# Minibinder design against a Ligilactobacillus bacteriocin immunity protein

The binder covers a mostly helical face of the bacteriocin immunity protein from Ligilactobacillus, where aromatic and aliphatic side chains lie among glutamates, lysines and arginines. The 94-residue starting design meets this face with helices 3 and 4 and the loop between them. Every structure here is computed, and every binding outcome is inferred from those models rather than measured.

Target sequence: MKSRKEIARLANELTQALEQSTDDKVFLKIVAYGKDALDKRQIAPQIIMEKMVTASYEAVLRGKGKIKMSAETLVIVKQMEELSRTRSILPFRRYDPWD

Starting binder: DEFYDMREFLRLLEAGDEEAMKKYFRQNRRRMDREAEEMPEEEVMQLSIHLFRLILRYMRKLMGMPPGPRDFDFFGPISYEELRDIMEFFFGQQ

The two are predicted to dock like this:
Amino acid sequence: MKSRKEIARLANELTQALEQSTDDKVFLKIVAYGKDALDKRQIAPQIIMEKMVTASYEAVLRGKGKIKMSAETLVIVKQMEELSRTRSILPFRRYDPWD
Amino acid sequence: DEFYDMREFLRLLEAGDEEAMKKYFRQNRRRMDREAEEMPEEEVMQLSIHLFRLILRYMRKLMGMPPGPRDFDFFGPISYEELRDIMEFFFGQQ
């Protein structure tokens, strides 16, 4: 559906959007993970997005109602989930760090 | 679908019946606490991780999200104390 370069670009944009949507220390740790993982280019950006989405819901659950996603944050997390399911033109097992 | 060790709680989670999950927890929480005190620490930790993953999967299902990866643990393994607090918050009230 999309090229690996386009998926990686969108993953970086969503990670930046998540950072801008929140002041919560836990979500900013998730952002820090995403930035580092995307910069290393050792795993597919879709896998990074899926991990960040899972961590976001885990943070809400562990916060027991004290950590909440704003409407803006939730939209971004849902877009990250959608990107995590986006297929590349080439199989993700051949992630190219220069794409 | 994968099978979890606690079949009754899994059935309740998949059915999405919040009142049944609350009833199950209220009826079994003393037994759970007793078992956690009597089990080796490693077994308690593995059970706690398993239960937390089931709850996380349920939360994602409620939000209309597909199941996430089972092996990702961004915050490290959950302790029984932490899991127990989460369960009390979500299921311990009427």
């Amino acid at each position: 559906m999309k090229s690996r370069k386009e998926i990686a670009r969108l993953a970086n944009e969503l990670t930046q959007a998540l950072e801008q949507s929140t002041d919560d220390k836990v979500f900013l740790k998730i952002v820090a993970y995403g930035k580092d993982a995307l910069d290393k280019r050792q795993i597919a950006p879709q896998i990074i997005m899926e991990k960040m989405v899972t961590a976001s819901y885990e943070a809400v659950l562990r916060g027991k109602g004290k950590i909440k996603m704003s409407a803006e944050t939730l939209v971004i997390v849902k877009q990250m989930e959608e990107l995590s399911r986006t297929r590349s033109i080439l199989p993700f097992r051949r992630y190219d760090p220069w794409d | 679908d994968e099978f979890y060790d606690m079949r009754e709680f899994l059935r309740l989670l998949e059915a999405g019946d919040e009142e049944a999950m609350k009833k199950y927890f209220r009826q079994n929480r003393r037994r759970m606490d007793r078992e956690a005190e009597e089990m080796p620490e490693e077994e308690v930790m593995q059970l706690s991780i398993h239960l937390f993953r089931l709850i996380l999967r349920y939360m994602r299902k409620l939000m209309g999200m597909p199941p996430g990866p089972r092996d990702f643990d961004f915050f490290g393994p959950i302790s029984y104390e932490e899991l127990r607090d989460i369960m009390e918050f979500f299921f311990g009230q009427q």

Each trial mutates the reference, the best binder so far, and is compared with it.

Trial 1. Pro40Glu in helix 2, Met45Gly in the following loop and Glu88Arg in helix 4 replace residues without steady target contacts. The result is a large predicted gain, and the variant becomes the reference. The new residues make no steady contacts either, but the pose shifts: binder Phe52 leaves the interface, Gln46 meets target Tyr57, and binder Leu47 meets target Val60 and Leu61. Helix 3 may sit better, though no single mutation can be credited.

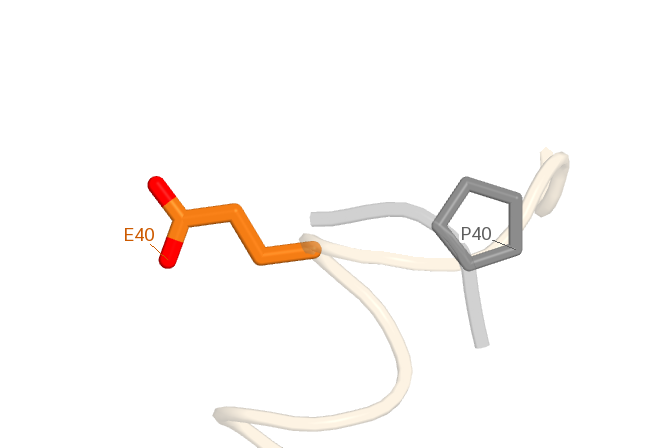
Pro40Glu, with the old side chain gray and the new orange; target residues, blue in close-ups, are too distant to appear. These views use one predicted model apiece and draw its polar contacts as dashes; some don't hold up in repeat predictions, and the text doesn't count them.

Trial 2. Gln27Glu and Asp33Glu in helix 2 accompany the loop mutation Glu43Arg, all at sites without steady contacts. The prediction is essentially unchanged, and the reference stays. Binder Arg43 and Glu40 form salt bridges with target Glu82 and Arg85, respectively, but each also approaches a like charge, which may cancel the benefit.

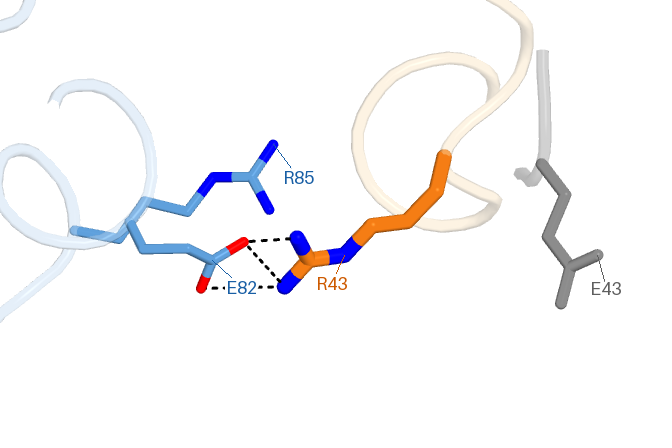
Glu43Arg with target Glu82 and Arg85.

Trial 3. Glu43Arg comes with Asp85Glu and Gly92Ala in helix 4. Of the old residues, only Asp85 grazes the target, at Lys64. The outcome is neutral, and nothing is kept. Binder Glu85 pairs with target Lys64, and the bridges of trial 2 reappear. Such pairs may add little when water competes for them.

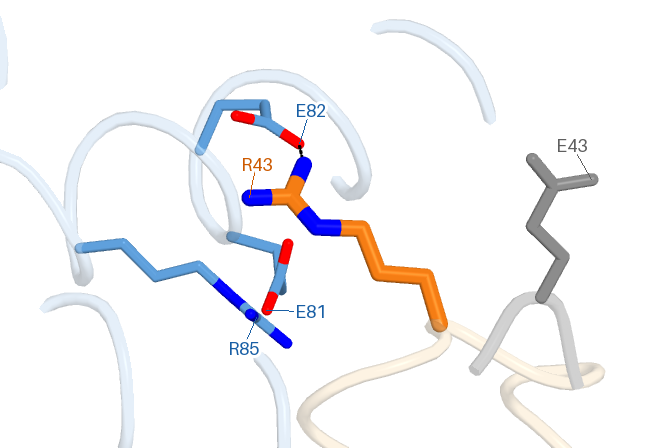
Glu43Arg with target Glu81, Glu82 and Arg85.

Trial 4. Arg57Pro and Glu82Tyr replace the salt-bridge partners of target Glu58 and Arg62, while Phe74Arg replaces a loop ring lying against target Lys29, Ile30, Tyr33 and Ala55. A large predicted loss follows. The binder cannot be placed reliably, so its contacts are unknown. Proline may disrupt helix 3, and arginine probably suits the ring's site poorly.

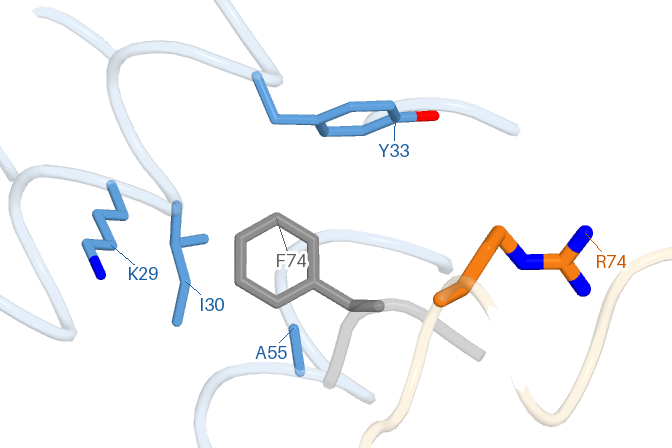
Phe74Arg, overlaid on the reference pose, with target Lys29, Ile30, Tyr33 and Ala55.

Trial 5. Asp33Glu, Glu43Arg and Gly92Ala alter residues with no steady hold on the target. They bring a predicted gain and are carried into the new reference. Binder Arg43 again bridges to target Glu82, and binder Glu40 makes a salt bridge and backbone hydrogen bond with target Arg85. Trial 3 has these contacts too, so they do not explain the gain.

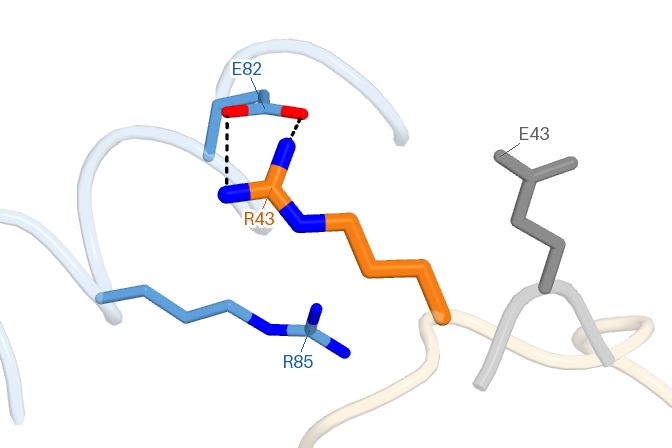
Glu43Arg alongside target Glu82 and Arg85.

Trial 6. Glu40Pro, Arg43Glu and the loop mutation Arg70Asp replace the partners of target Arg85, Glu82 and Glu50, respectively. This gives a predicted loss. Pro40 and Glu43 lack steady contacts, while Asp70 puts a negative charge beside target Glu50, probably turning attraction into repulsion.

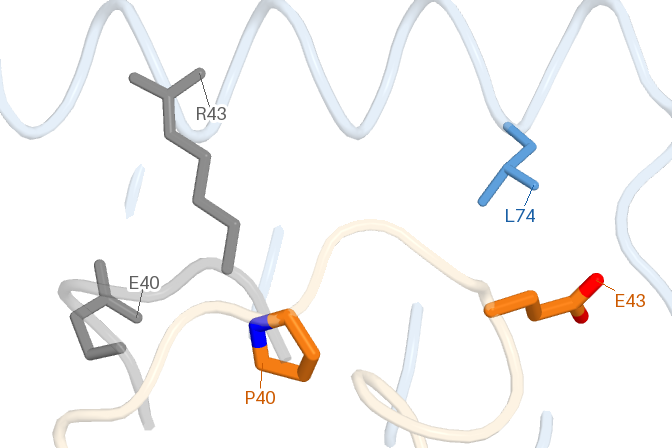
Arg43Glu and Glu40Pro with target Leu74.

Trial 7. His50Tyr changes a helix 3 residue resting on target Val53, Thr54 and Tyr57. Arg57Ser replaces the partner of target Glu58, and Pro77Gln a loop residue grazing target Arg62. The prediction holds level, so the reference stands. Tyr50 retains target Thr54 and Tyr57, Gln77 stays marginal, and Ser57 loses contact. The missing bridge may be offset by relieving repulsion from target Arg62.

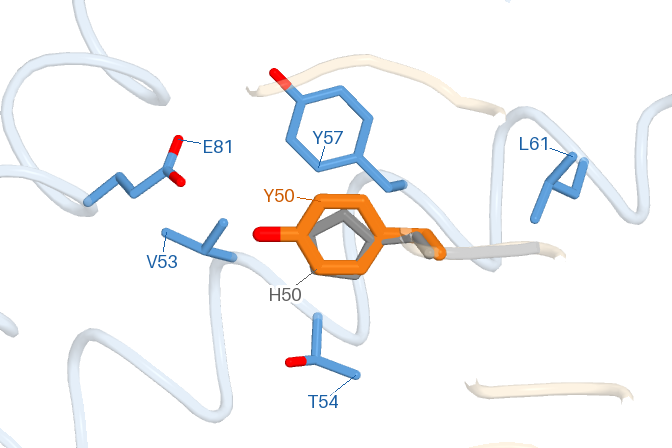
His50Tyr with target Val53, Thr54 and Tyr57.

Trial 8. Arg43Lys alters the partner of target Glu82, Phe72Val a loop ring against target Tyr33 and Lys51, and Phe89Asn a helix 4 ring against target Lys64 and Gly65. A loss is predicted. Lys43 makes no steady contact, Val72 trades target Tyr33 for Thr54, and Asn89 keeps only target Lys64. The smaller side chains probably bury less surface.

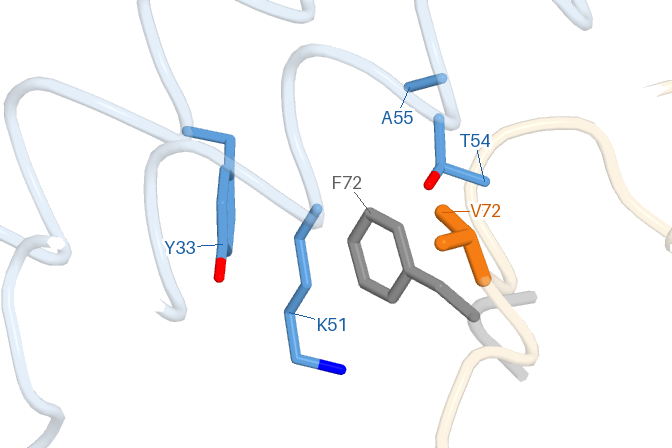
Phe72Val with target Tyr33, Lys51 and Thr54.

Trial 9. Arg43Glu, Leu51Tyr and Phe89Lys change residues touching target Glu82 and Arg85, Leu61, and Lys64 and Gly65, respectively. The predicted loss is large. Binder positions 40 and 43 lose their bridges, and Lys89 only brushes target Gly65. Tyr51 still meets target Leu61, but its bulk may unsettle helix 3, where binder Leu47 leaves target Val60.

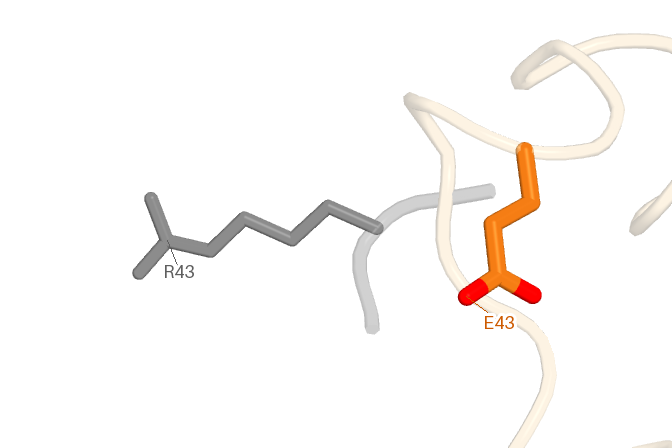
Arg43Glu, with no target residue near enough to draw.

Trial 10. His50Val, Arg70Asn and Phe74Val replace the histidine on target Val53, Thr54 and Tyr57, the partner of target Glu50, and the ring beside target Ile30. Together they yield a predicted loss. Val50 shifts toward target Glu58 and Leu61, Asn70 loses contact, and Val74 gives up target Ile30 and Ala55. Thinner packing and lost salt bridges may both contribute.

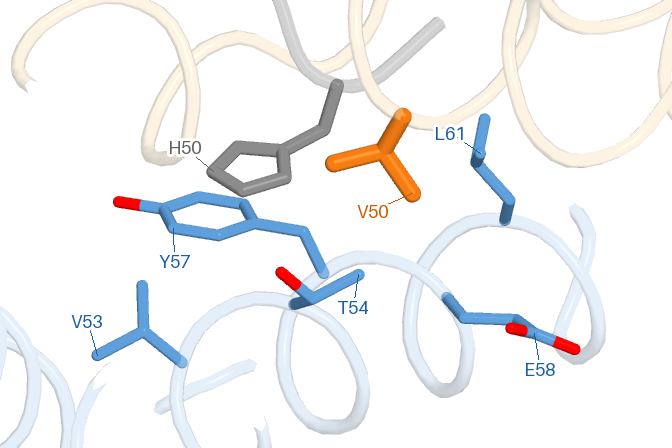
His50Val with target Val53, Thr54, Tyr57, Glu58 and Leu61.

Trial 11. Phe72Asp, Phe75Asp and Gly76Asp fall in the long loop. Phe72 touches target Tyr33 and Lys51, Phe75 lies among target Val26, Ala55, Glu58, Ala59 and Arg62, and the Gly76 backbone hydrogen-bonds to target Arg62. The variant shows a large predicted loss. Asp72 pairs with target Lys51 and the backbone bond survives, but Asp75 loses the ring's packing and faces target Glu58. A salt bridge apparently cannot offset lost aromatic burial and added repulsion.

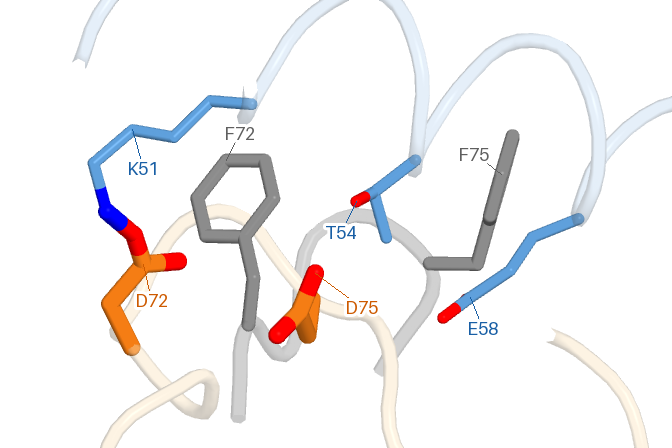
Phe75Asp and Phe72Asp with target Lys51, Thr54 and Glu58.

Trial 12. Glu40Pro, Arg43Glu and Arg70Phe replace the residues bridging to target Arg85, Glu82 and Glu50. Neither gain nor loss is predicted, and the reference remains. Phe70 lies against target Glu50, and binder Glu43 meets target Leu74. Only position 70 differs from trial 6, so phenylalanine is favored over aspartate here, plausibly because it offers contact without repulsion.

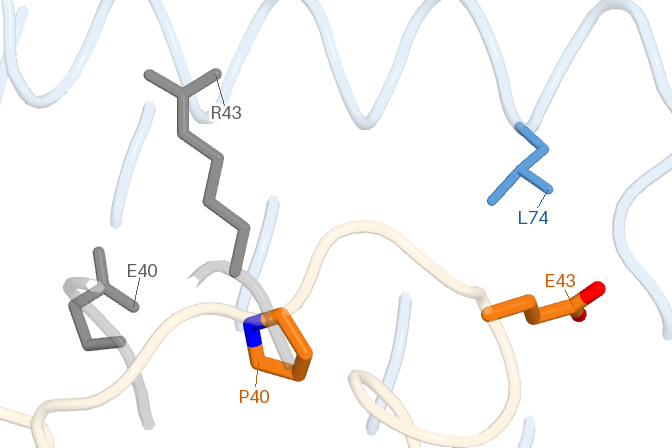
Arg43Glu and Glu40Pro alongside target Leu74.

Trial 13. Glu40Pro and Arg43Lys change the partners of target Arg85 and Glu82, while Arg88Glu reverses a charge with no steady contact. A large loss is predicted. None of the new residues holds the target, the pose shifts, and binder His50 leaves target Val53. Since trial 12 tolerates Pro40, position 88 may influence the pose indirectly, though Lys43 could also contribute.

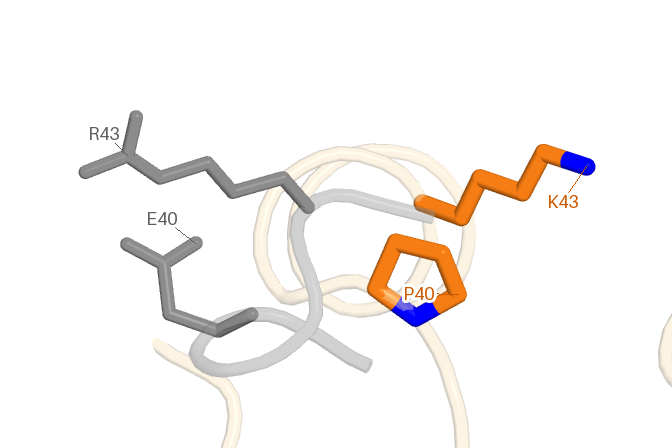
Glu40Pro and Arg43Lys, with no target residue near enough to draw.

Trial 14. Phe74Ile changes the ring on target Lys29, Ile30, Tyr33 and Ala55. Pro77Val and Glu82Tyr change residues that respectively graze and bridge to target Arg62. The outcome is a large predicted loss. Ile74 retains only target Tyr33, and Val77 and Tyr82 lack steady contacts. A branched side chain seems unable to span the ring's site, although the lost bridge may matter too.

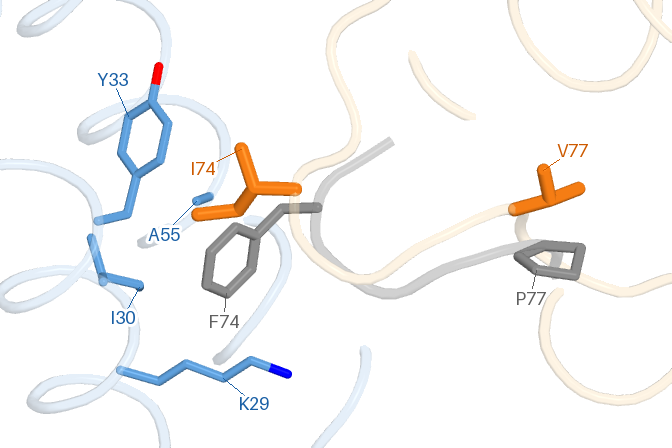
Phe74Ile and Pro77Val with target Lys29, Ile30, Tyr33 and Ala55.

Trial 15. His50Thr, Arg70His and Gly76Tyr alter the residue on target Val53, Thr54 and Tyr57 and the partners of target Glu50 and Arg62. The prediction scarcely moves, and none is kept. Thr50 meets target Tyr57, Glu58 and Leu61, His70 hydrogen-bonds to target Glu50, and Tyr76 preserves the backbone bond. These contacts appear to be adequate substitutes.

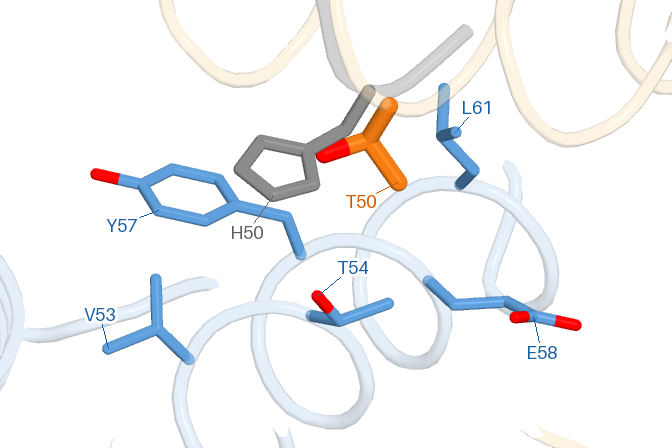
His50Thr with target Val53, Thr54, Tyr57, Glu58 and Leu61.

Trial 16. Glu41Asp, Gln46Asn and Arg70Phe change residues that respectively brush target Arg85, rest on target Tyr57 and pair with target Glu50. The variant is predicted to be on a par with the reference, which stays. Asp41 bridges to target Lys78, Asn46 hydrogen-bonds to target Tyr57 and Glu81, and Phe70 covers target Glu50. These additions may just balance the bridges lost at binder positions 43 and 70.

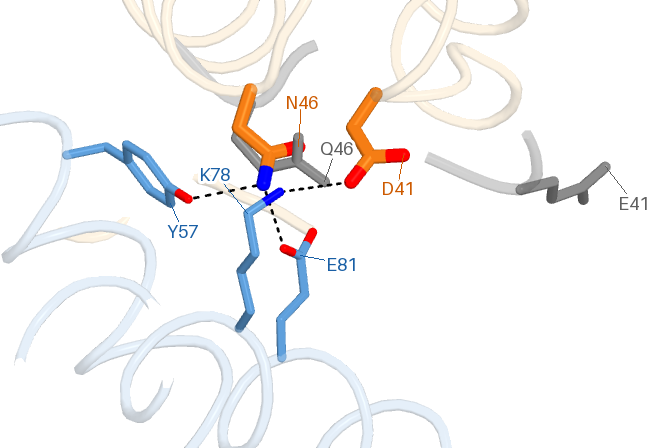
Gln46Asn and Glu41Asp with target Tyr57, Lys78 and Glu81.

Trial 17. Leu51Tyr and Leu54Lys change helix 3 residues touching target Leu61 and, lightly, Glu58, while Phe72Asp replaces the ring against target Tyr33 and Lys51. This produces a large predicted loss. Tyr51 keeps its contact, and Lys54 pairs with target Glu58 but nears target Arg62. Asp72 approaches target Glu58, which loses its bridge to binder Arg57. Lost packing and crowded like charges are plausible causes.

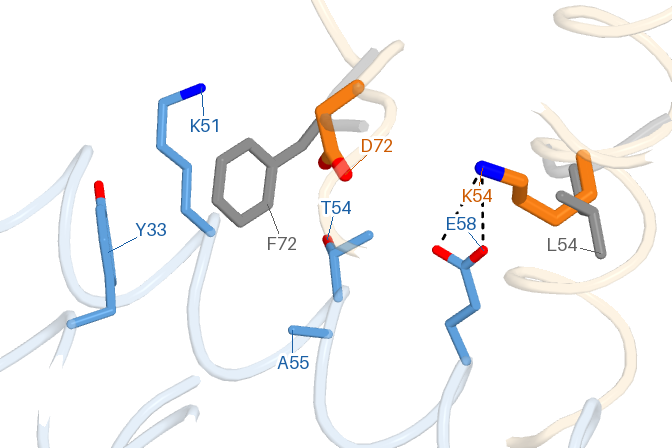
Phe72Asp and Leu54Lys with target Tyr33, Lys51 and Glu58.

The best design overall comes from trial 5. It carries Asp33Glu, Pro40Glu, Glu43Arg, Met45Gly, Glu88Arg and Gly92Ala, with a confidently modelled interface and a large predicted gain over the start.

Final binder: DEFYDMREFLRLLEAGDEEAMKKYFRQNRRRMEREAEEMEEERVGQLSIHLFRLILRYMRKLMGMPPGPRDFDFFGPISYEELRDIMRFFFAQQ

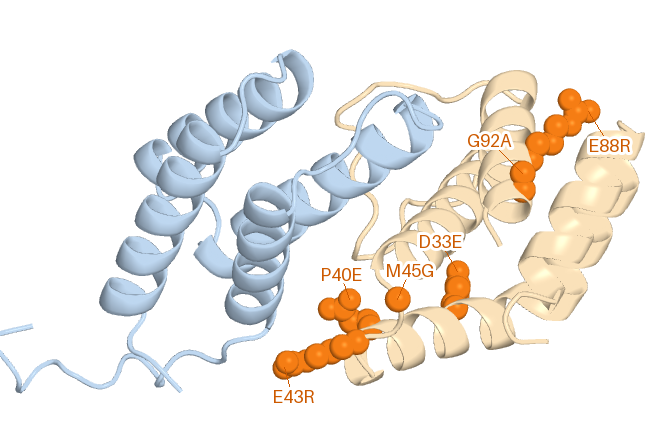
The final complex, with the target pale blue, the binder pale orange and side chains that differ from the start as orange spheres.

Against this target, the predictions favor an aromatic binder loop: Phe72 on target Tyr33 and Lys51, Phe74 across target Lys29, Ile30, Tyr33 and Ala55, and Phe75 between target Val26 and Arg62. They also favor nonpolar binder residues, Leu47, Leu51 and Ile86 around target Leu61 and Phe89 by target Lys64, and an acidic binder residue 82 facing target Arg62. These preferences rest on modelled contacts and grouped mutations.

The polar positions appear more forgiving. The bridges from binder Glu40, Arg43 and Arg57 can be spared in some combinations, position 50 tolerates histidine, tyrosine or threonine, and position 70 arginine, histidine or phenylalanine. Binder Gly45 and Arg88 accompany the favored pose without steady contacts of their own. The predictions disfavor swapping the interface phenylalanines for smaller or charged residues, and placing aspartate beside target Glu50 or Glu58.